Single-residue edits to a nanobody against the C-terminal region of Salegentibacter TonB

The starting design is a 118-residue nanobody (VHH) that sits side-on against the C-terminal region of a Salegentibacter TonB protein, touching it mainly through CDR2 and the framework. All structures are computed, and effects on binding are inferred from these models rather than measured.

Target sequence: MKKLMFCFFLLIGSFAFAQNDVEVKGNTVTVKEKAPIWPGCESSEDQKKCFNQQLMKHVKNNYKYPRNAEGEFIRGKVVVKMHIDENGKTVVTSVKGDQKPVIAAVENMLKKMPEMKPGTRGGKPTKISYTLPLNL

Starting design: EVQLQASGGGLVQPGGSLRLSCAASGILPFNFETSWYRQAPGKQREVVATIMSLGLMRYQDSVEGRFTISRDMAKNTVYLQMNSLKPEDTAVYFCNAATNGGGYLTYWGQGTQVTVSS

Structure prediction before any mutation:
Amino acid sequence: MKKLMFCFFLLIGSFAFAQNDVEVKGNTVTVKEKAPIWPGCESSEDQKKCFNQQLMKHVKNNYKYPRNAEGEFIRGKVVVKMHIDENGKTVVTSVKGDQKPVIAAVENMLKKMPEMKPGTRGGKPTKISYTLPLNL
Amino acid sequence: EVQLQASGGGLVQPGGSLRLSCAASGILPFNFETSWYRQAPGKQREVVATIMSLGLMRYQDSVEGRFTISRDMAKNTVYLQMNSLKPEDTAVYFCNAATNGGGYLTYWGQGTQVTVSS
Repeated sequence: MKKLMFCFFLLIGSFAFAQNDVEVKGNTVTVKEKAPIWPGCESSEDQKKCFNQQLMKHVKNNYKYPRNAEGEFIRGKVVVKMHIDENGKTVVTSVKGDQKPVIAAVENMLKKMPEMKPGTRGGKPTKISYTLPLNL
Repeated sequence: EVQLQASGGGLVQPGGSLRLSCAASGILPFNFETSWYRQAPGKQREVVATIMSLGLMRYQDSVEGRFTISRDMAKNTVYLQMNSLKPEDTAVYFCNAATNGGGYLTYWGQGTQVTVSS
């Protein structure tokens, strides 16, 4: 497939710069994989970049810093493992870190993840797994 | 100009481990993403794992939990740690880097052979 914005873009030749996820050199063909599409990124020129930006914005907007008994922020590092399933739903498989209140706050933030258009592999919806390190 | 050098392939038994390295000769800004692809005999090349500019890591379902992508910024090198290797992991593995902005400028390294034999 070619996503074609206009009839004359069907010209054969050097449109390689329009293919963000695939490079074809000689006889090599690469299976096209599309990342899940975050709501609002549907028309983006770079949907993977848009996904990354929206994910970081989601963390920023929905993470609430926990406080200790003295009212100070509890900071910490976590590693999130999750996937976006074939239906576009986020499934969190682990949140590991050194501070239990930080882990709980991250889990609460992840519960607010929006439903997405699922990723595809060779045109078929597929599970896409992520590991997300956070320094909070 | 970025040049990529993939290495670390070899012959291993099922259940074994290998660590692939992709060294870059140019500057890879943190807004680059680096991917490992593989091409098995008679099949099309496919993405296996990606590390994105913000440290987000993405894995193909068939390797999740067994493969780990990582980056050493000081050495300008991306790694693929492959554990619990299976015969179906047999392929030539290639590294790829994509630039920032529009996401359409990309670089490929030469491949390194991984063979998992029973």

Residues are numbered sequentially along each chain, not by an antibody scheme. Backbone hydrogen bonds join binder R45 to target V29 and V31, and binder M57 and Y59 to target strand residues T131 and S129, respectively. Binder L56 rests against target L55, Y130 and L132. Salt bridges link binder E33, E46 and D61 to target K48, R121 and K127, in that order. Each variant makes one edit to the best design so far.

(1) With G102L in CDR3, predicted affinity falls relative to the starting design. The glycine only grazes target D46, and the leucine variant cannot be placed reliably on the target. The loop may need glycine's flexibility or small size, but so faint a contact does not settle the cause.

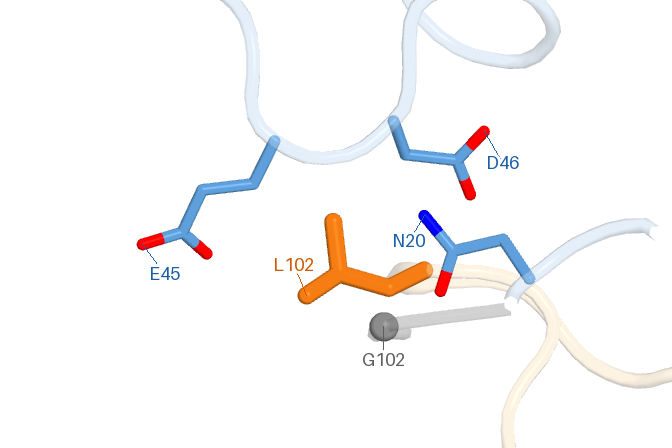
G102L laid onto the earlier pose near target N20, E45 and D46, with the old side chain gray, the new one orange and target residues blue. Throughout, dashed lines are the polar contacts of just the one model drawn; some don't hold up in repeat predictions, and the text doesn't count them.

(2) L56K in CDR2 makes predicted affinity fall sharply. The leucine lies against a hydrophobic patch formed by target L55, on a helix, and Y130 and L132, on a strand. With lysine, no dependable pose emerges, probably because burying a charge among these side chains is costly.

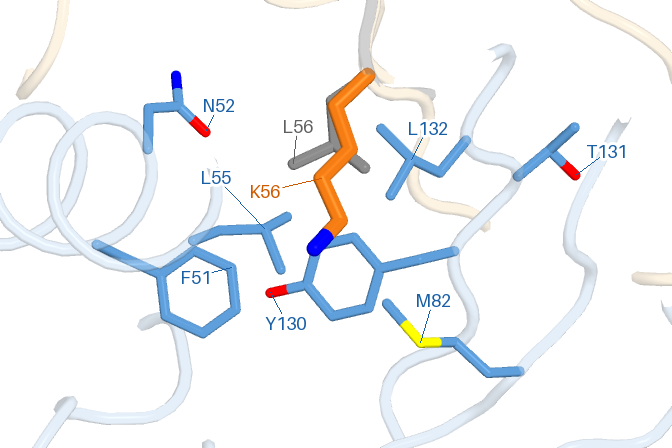
L56K laid onto the earlier pose, with target residues including L55, Y130 and L132.

(3) Predicted affinity falls with R58H in CDR2. The arginine packs against target I128 and Y130, although it lies near the like charge of target K48. The histidine variant's placement is uncertain. Any relief from repulsion may be outweighed by the shorter ring's failure to reproduce that packing.

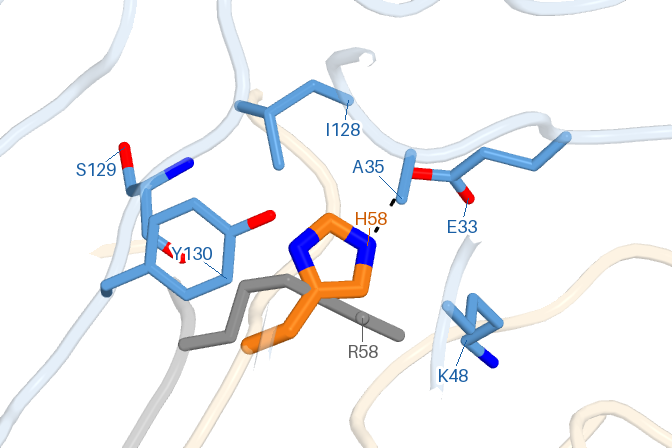
R58H with target residues including E33, K48, I128 and Y130.

(4) Y59F in CDR2 leaves predicted affinity about the same, and the edit is not kept. The pose shifts, but phenylalanine retains the backbone hydrogen bond to target S129. Since this contact uses the main chain, the tyrosine hydroxyl appears dispensable.

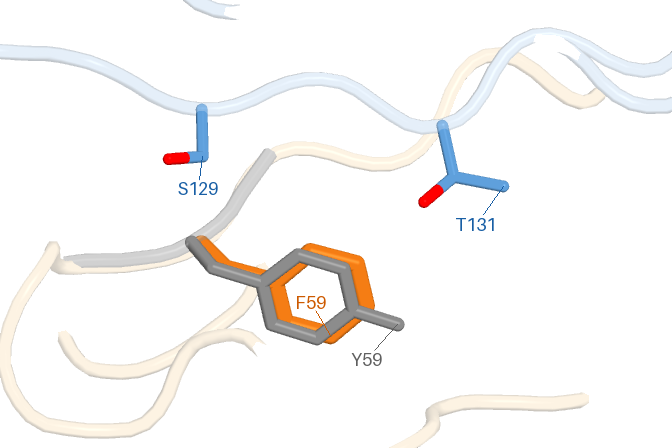
Y59F beside target S129 and T131.

(5) With N31K in CDR1, predicted affinity rises, and this variant becomes the best design so far. Neither asparagine nor lysine makes a persistent contact with the target. The pose shifts, so the effect may be indirect, but the contacts do not explain it.

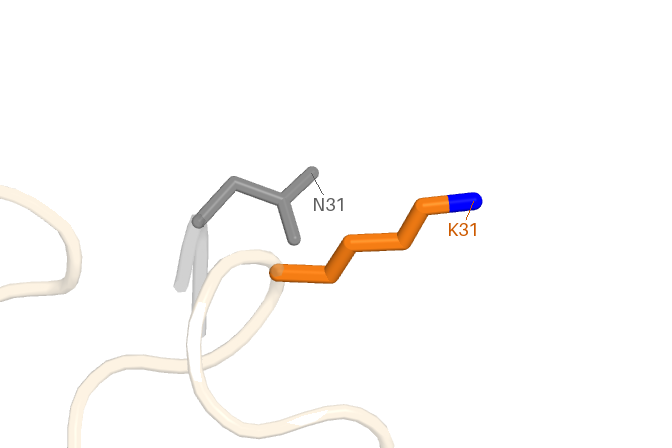
N31K with the old binder laid onto the new pose and no target residue close enough to draw.

(6) A98L in CDR3 brings a large fall in predicted affinity relative to the N31K design. The alanine has no stable contact with the target, and the leucine variant lacks a trustworthy pose. The added bulk might disturb the binder's own loop packing, though no contact demonstrates this.

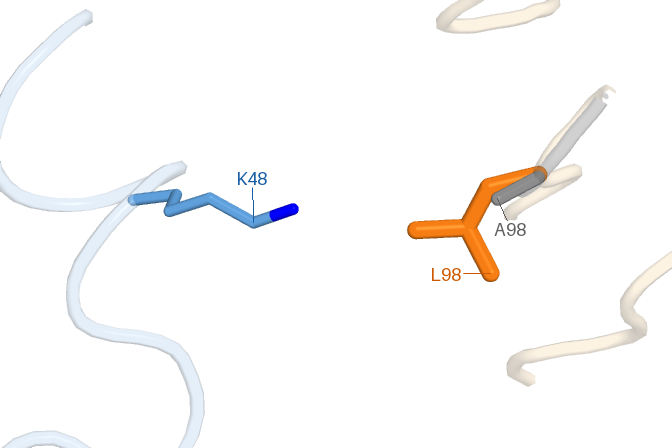
A98L laid onto the earlier pose near target K48.

(7) Predicted affinity falls steeply with M57W in CDR2. The methionine forms a backbone hydrogen bond with target T131 and also packs against it, whereas the tryptophan variant cannot be positioned with confidence. A large, rigid ring may keep the two backbones from pairing.

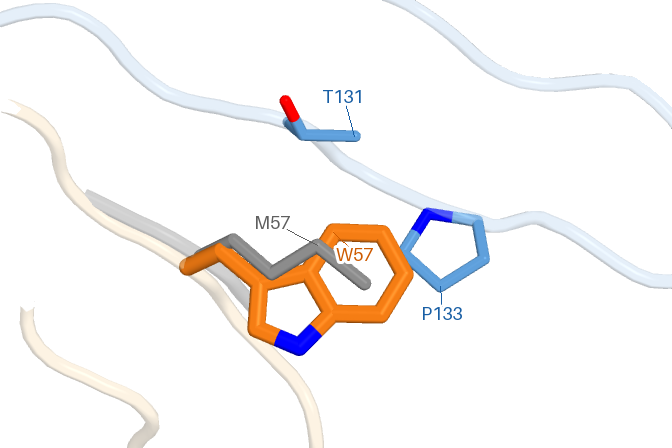
M57W beside target T131 and P133.

(8) With M57Q, predicted affinity is essentially unchanged, so methionine stays. Glutamine preserves both the backbone hydrogen bond and the packing with target T131. The position seems to accept a polar side chain that resembles methionine in size and flexibility.

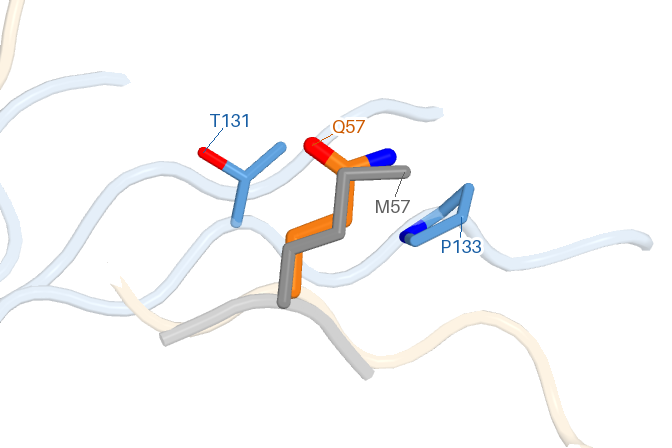
M57Q beside target T131 and P133.

(9) M57Y causes predicted affinity to fall. Methionine's defined contacts with target T131 give way to an uncertain pose. Together with the tryptophan and glutamine variants, this suggests that a slender, flexible side chain fits beside the target strand better than an aromatic ring.

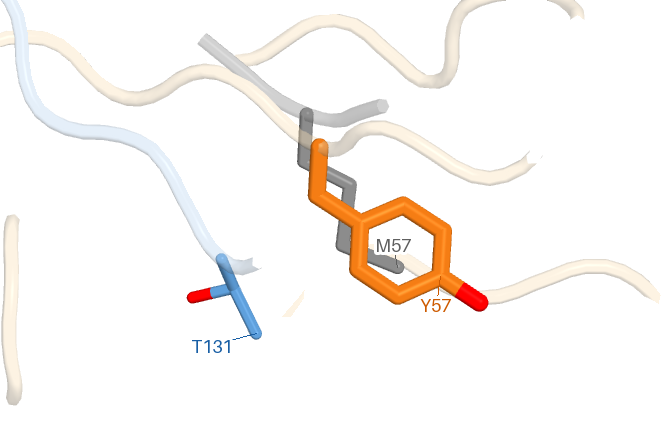
M57Y beside target T131.

(10) Predicted affinity falls with Y107N in CDR3. Neither the tyrosine nor the asparagine touches the target consistently, so no lost contact at this position accounts for the result.

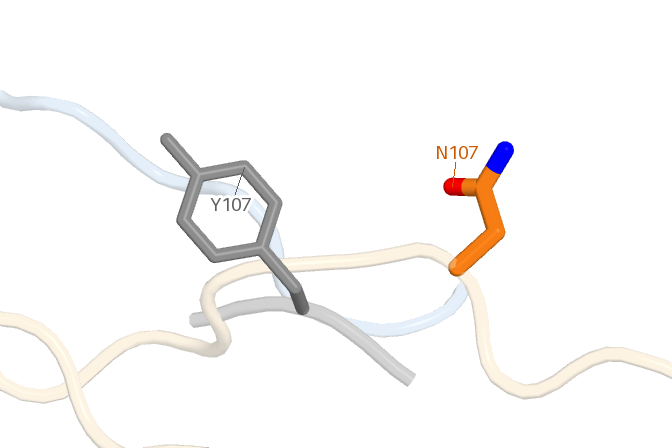
Y107N with the old binder laid onto the new pose and no target residue close enough to draw.

(11) With Y107L, predicted affinity also falls. The pose shifts, and leucine, like tyrosine, makes no lasting target contact. Since both a polar and a hydrophobic replacement fare worse, the tyrosine may help support the binder's own structure.

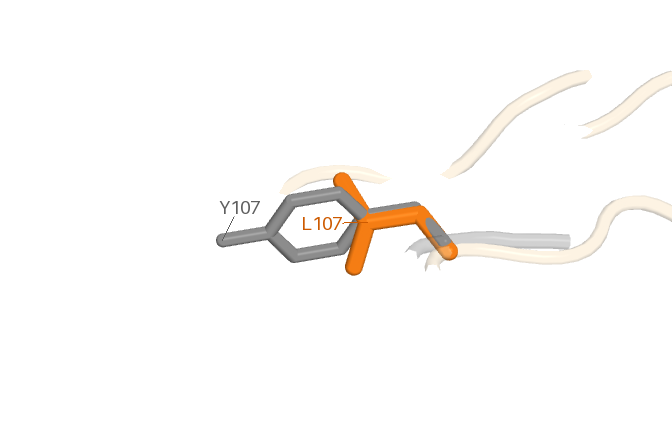
Y107L, with no target residue close enough to draw.

(12) M52Y in CDR2 makes predicted affinity rise sharply, and the edit joins N31K in the best design so far. Methionine only brushes target N52, whereas tyrosine packs against both K48 and N52 on the target helix. Binder M57 also gains packing against target P133, and binder R58 no longer sits near the like charge of target K48. The broad ring plausibly gives the lysine's aliphatic stem a surface to rest on, adding contact while easing repulsion.

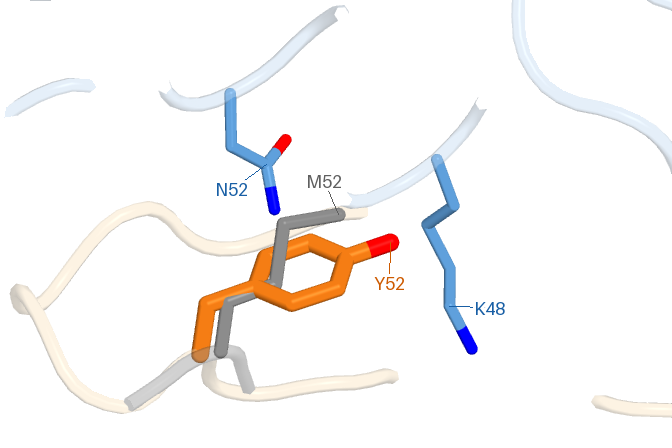
M52Y beside target K48 and N52.

(13) With G55D in CDR2, predicted affinity falls far below that of the best design so far. The glycine lightly touches target T131 and P133, and the aspartate variant has no reliable placement. A carboxylate may fit poorly beside the nonpolar proline, or the CDR2 turn may need a backbone shape that favors glycine.

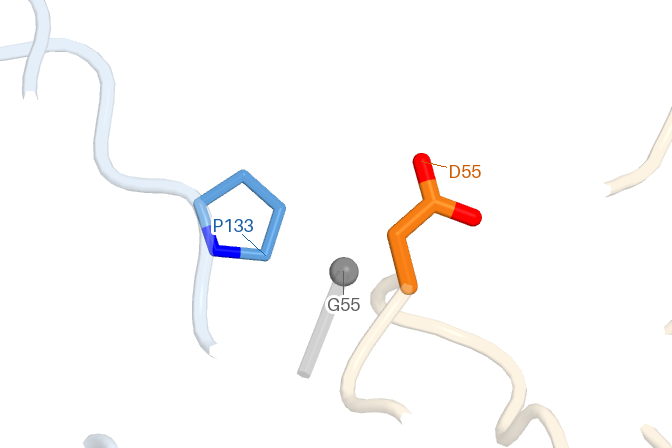
G55D beside target P133.

(14) Predicted affinity falls with Y52T. Tyrosine's packing against target K48 and N52 dwindles to a glancing contact with N52. Binder M57 loses its packing against target P133, while binder R58 loses a salt bridge to target E33 and again lies near target K48. New packing between binder R45 and target T30 evidently does not compensate. Threonine seems too short to cover the helix surface.

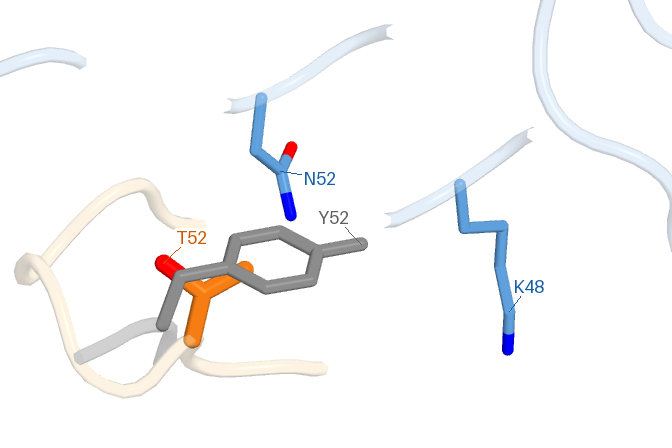
Y52T beside target K48 and N52.

(15) L54F in CDR2 brings a rise in predicted affinity and is carried forward with N31K and M52Y. Leucine makes no consistent target contact, but in a shifted pose phenylalanine lies against target N52 and M56. The larger ring probably helps by extending coverage along the helix, where methionine is a good partner for an aromatic face.

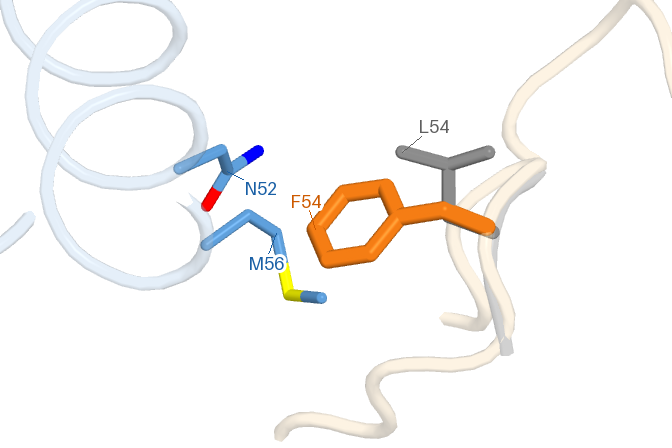
L54F beside target N52 and M56.

(16) With Y52S, predicted affinity falls relative to the design carrying F54. Tyrosine here packs against target K48, whereas serine only skims target N52, and the pose shifts. As with threonine, binder M57 loses its packing against target P133 and binder R58 ends up close to target K48. The repeated pattern suggests that the ring also organizes neighboring contacts, which a small hydroxyl-bearing side chain cannot do.

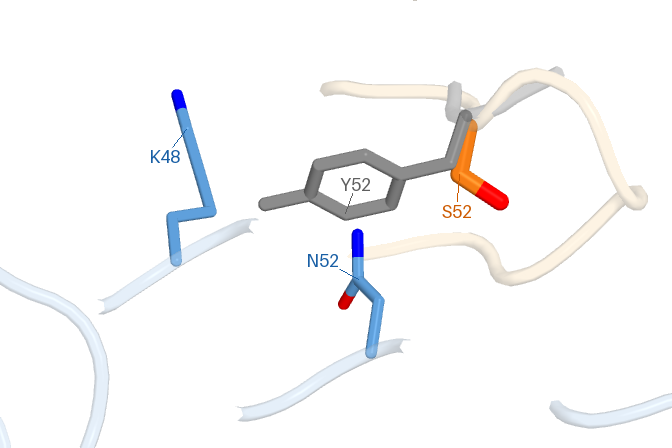
Y52S beside target K48 and N52.

(17) R58E produces a large fall in predicted affinity. In the best design so far, the arginine packs against target E33, I128 and Y130 and forms a salt bridge with that glutamate. The variant yields no convincing pose. Reversing the charge likely turns attraction to target E33 into repulsion, and the shorter side chain offers less packing surface.

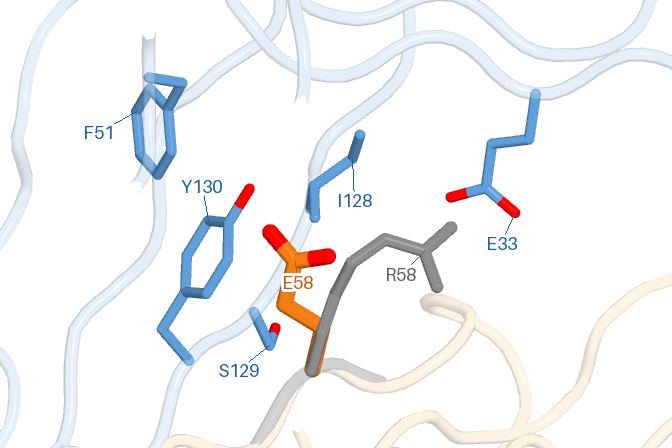
R58E laid onto the earlier pose, with target residues including E33, I128 and Y130.

(18) Predicted affinity falls with F54Y. Tyrosine keeps phenylalanine's packing against target N52 and M56 and adds a hydrogen bond to N52, so the contacts alone do not explain the loss. One possibility is that stripping water from the hydroxyl costs more than the new bond returns.

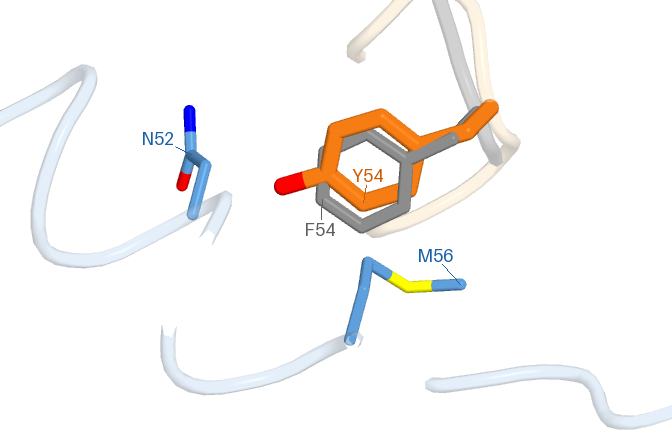
F54Y beside target N52 and M56, with the old binder laid onto the new pose.

The best design overall is variant 15, which carries N31K, M52Y and L54F. Its predicted affinity is far above that of the starting design, and its interface is modelled with confidence.

Final design: EVQLQASGGGLVQPGGSLRLSCAASGILPFKFETSWYRQAPGKQREVVATIYSFGLMRYQDSVEGRFTISRDMAKNTVYLQMNSLKPEDTAVYFCNAATNGGGYLTYWGQGTQVTVSS

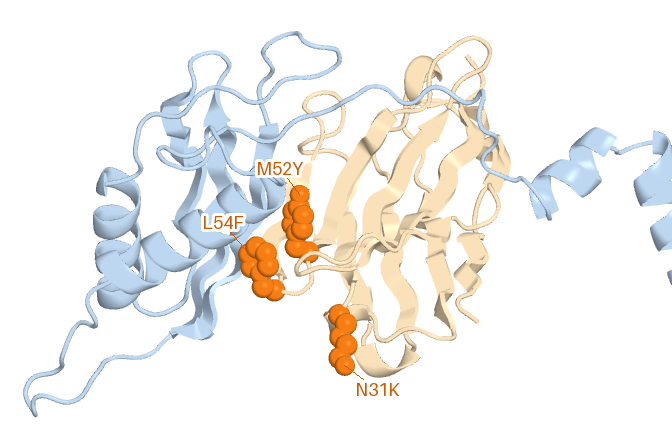
The final complex, with the target pale blue, the binder pale orange and side chains that differ from the start as orange spheres.

The predictions favor a binder whose CDR2 pairs with the target strand while covering the adjacent helix. On the helix, they favor tyrosine at binder position 52, against target K48, and phenylalanine at 54, against target N52 and M56. Position 56 suits a hydrophobic residue such as leucine, facing target L55, Y130 and L132. Position 58 suits arginine, which can both pack against target I128 and Y130 and pair with target E33. Binder positions 57 and 59 hydrogen-bond through the backbone and allow some latitude: methionine or glutamine at 57, and tyrosine or phenylalanine at 59.

The final model also retains the backbone bonds from binder R45 to target V29 and V31, and the salt bridges from binder E33, E46 and D61, although no variant tests them. Away from the main contacts, the predictions prefer binder K31, A98, G102 and Y107, for reasons that remain unclear. At the interface, they disfavor small polar side chains at binder position 52, a ring hydroxyl at 54, aspartate in place of glycine at 55, lysine at 56, bulky aromatics at 57, and histidine or especially glutamate at 58.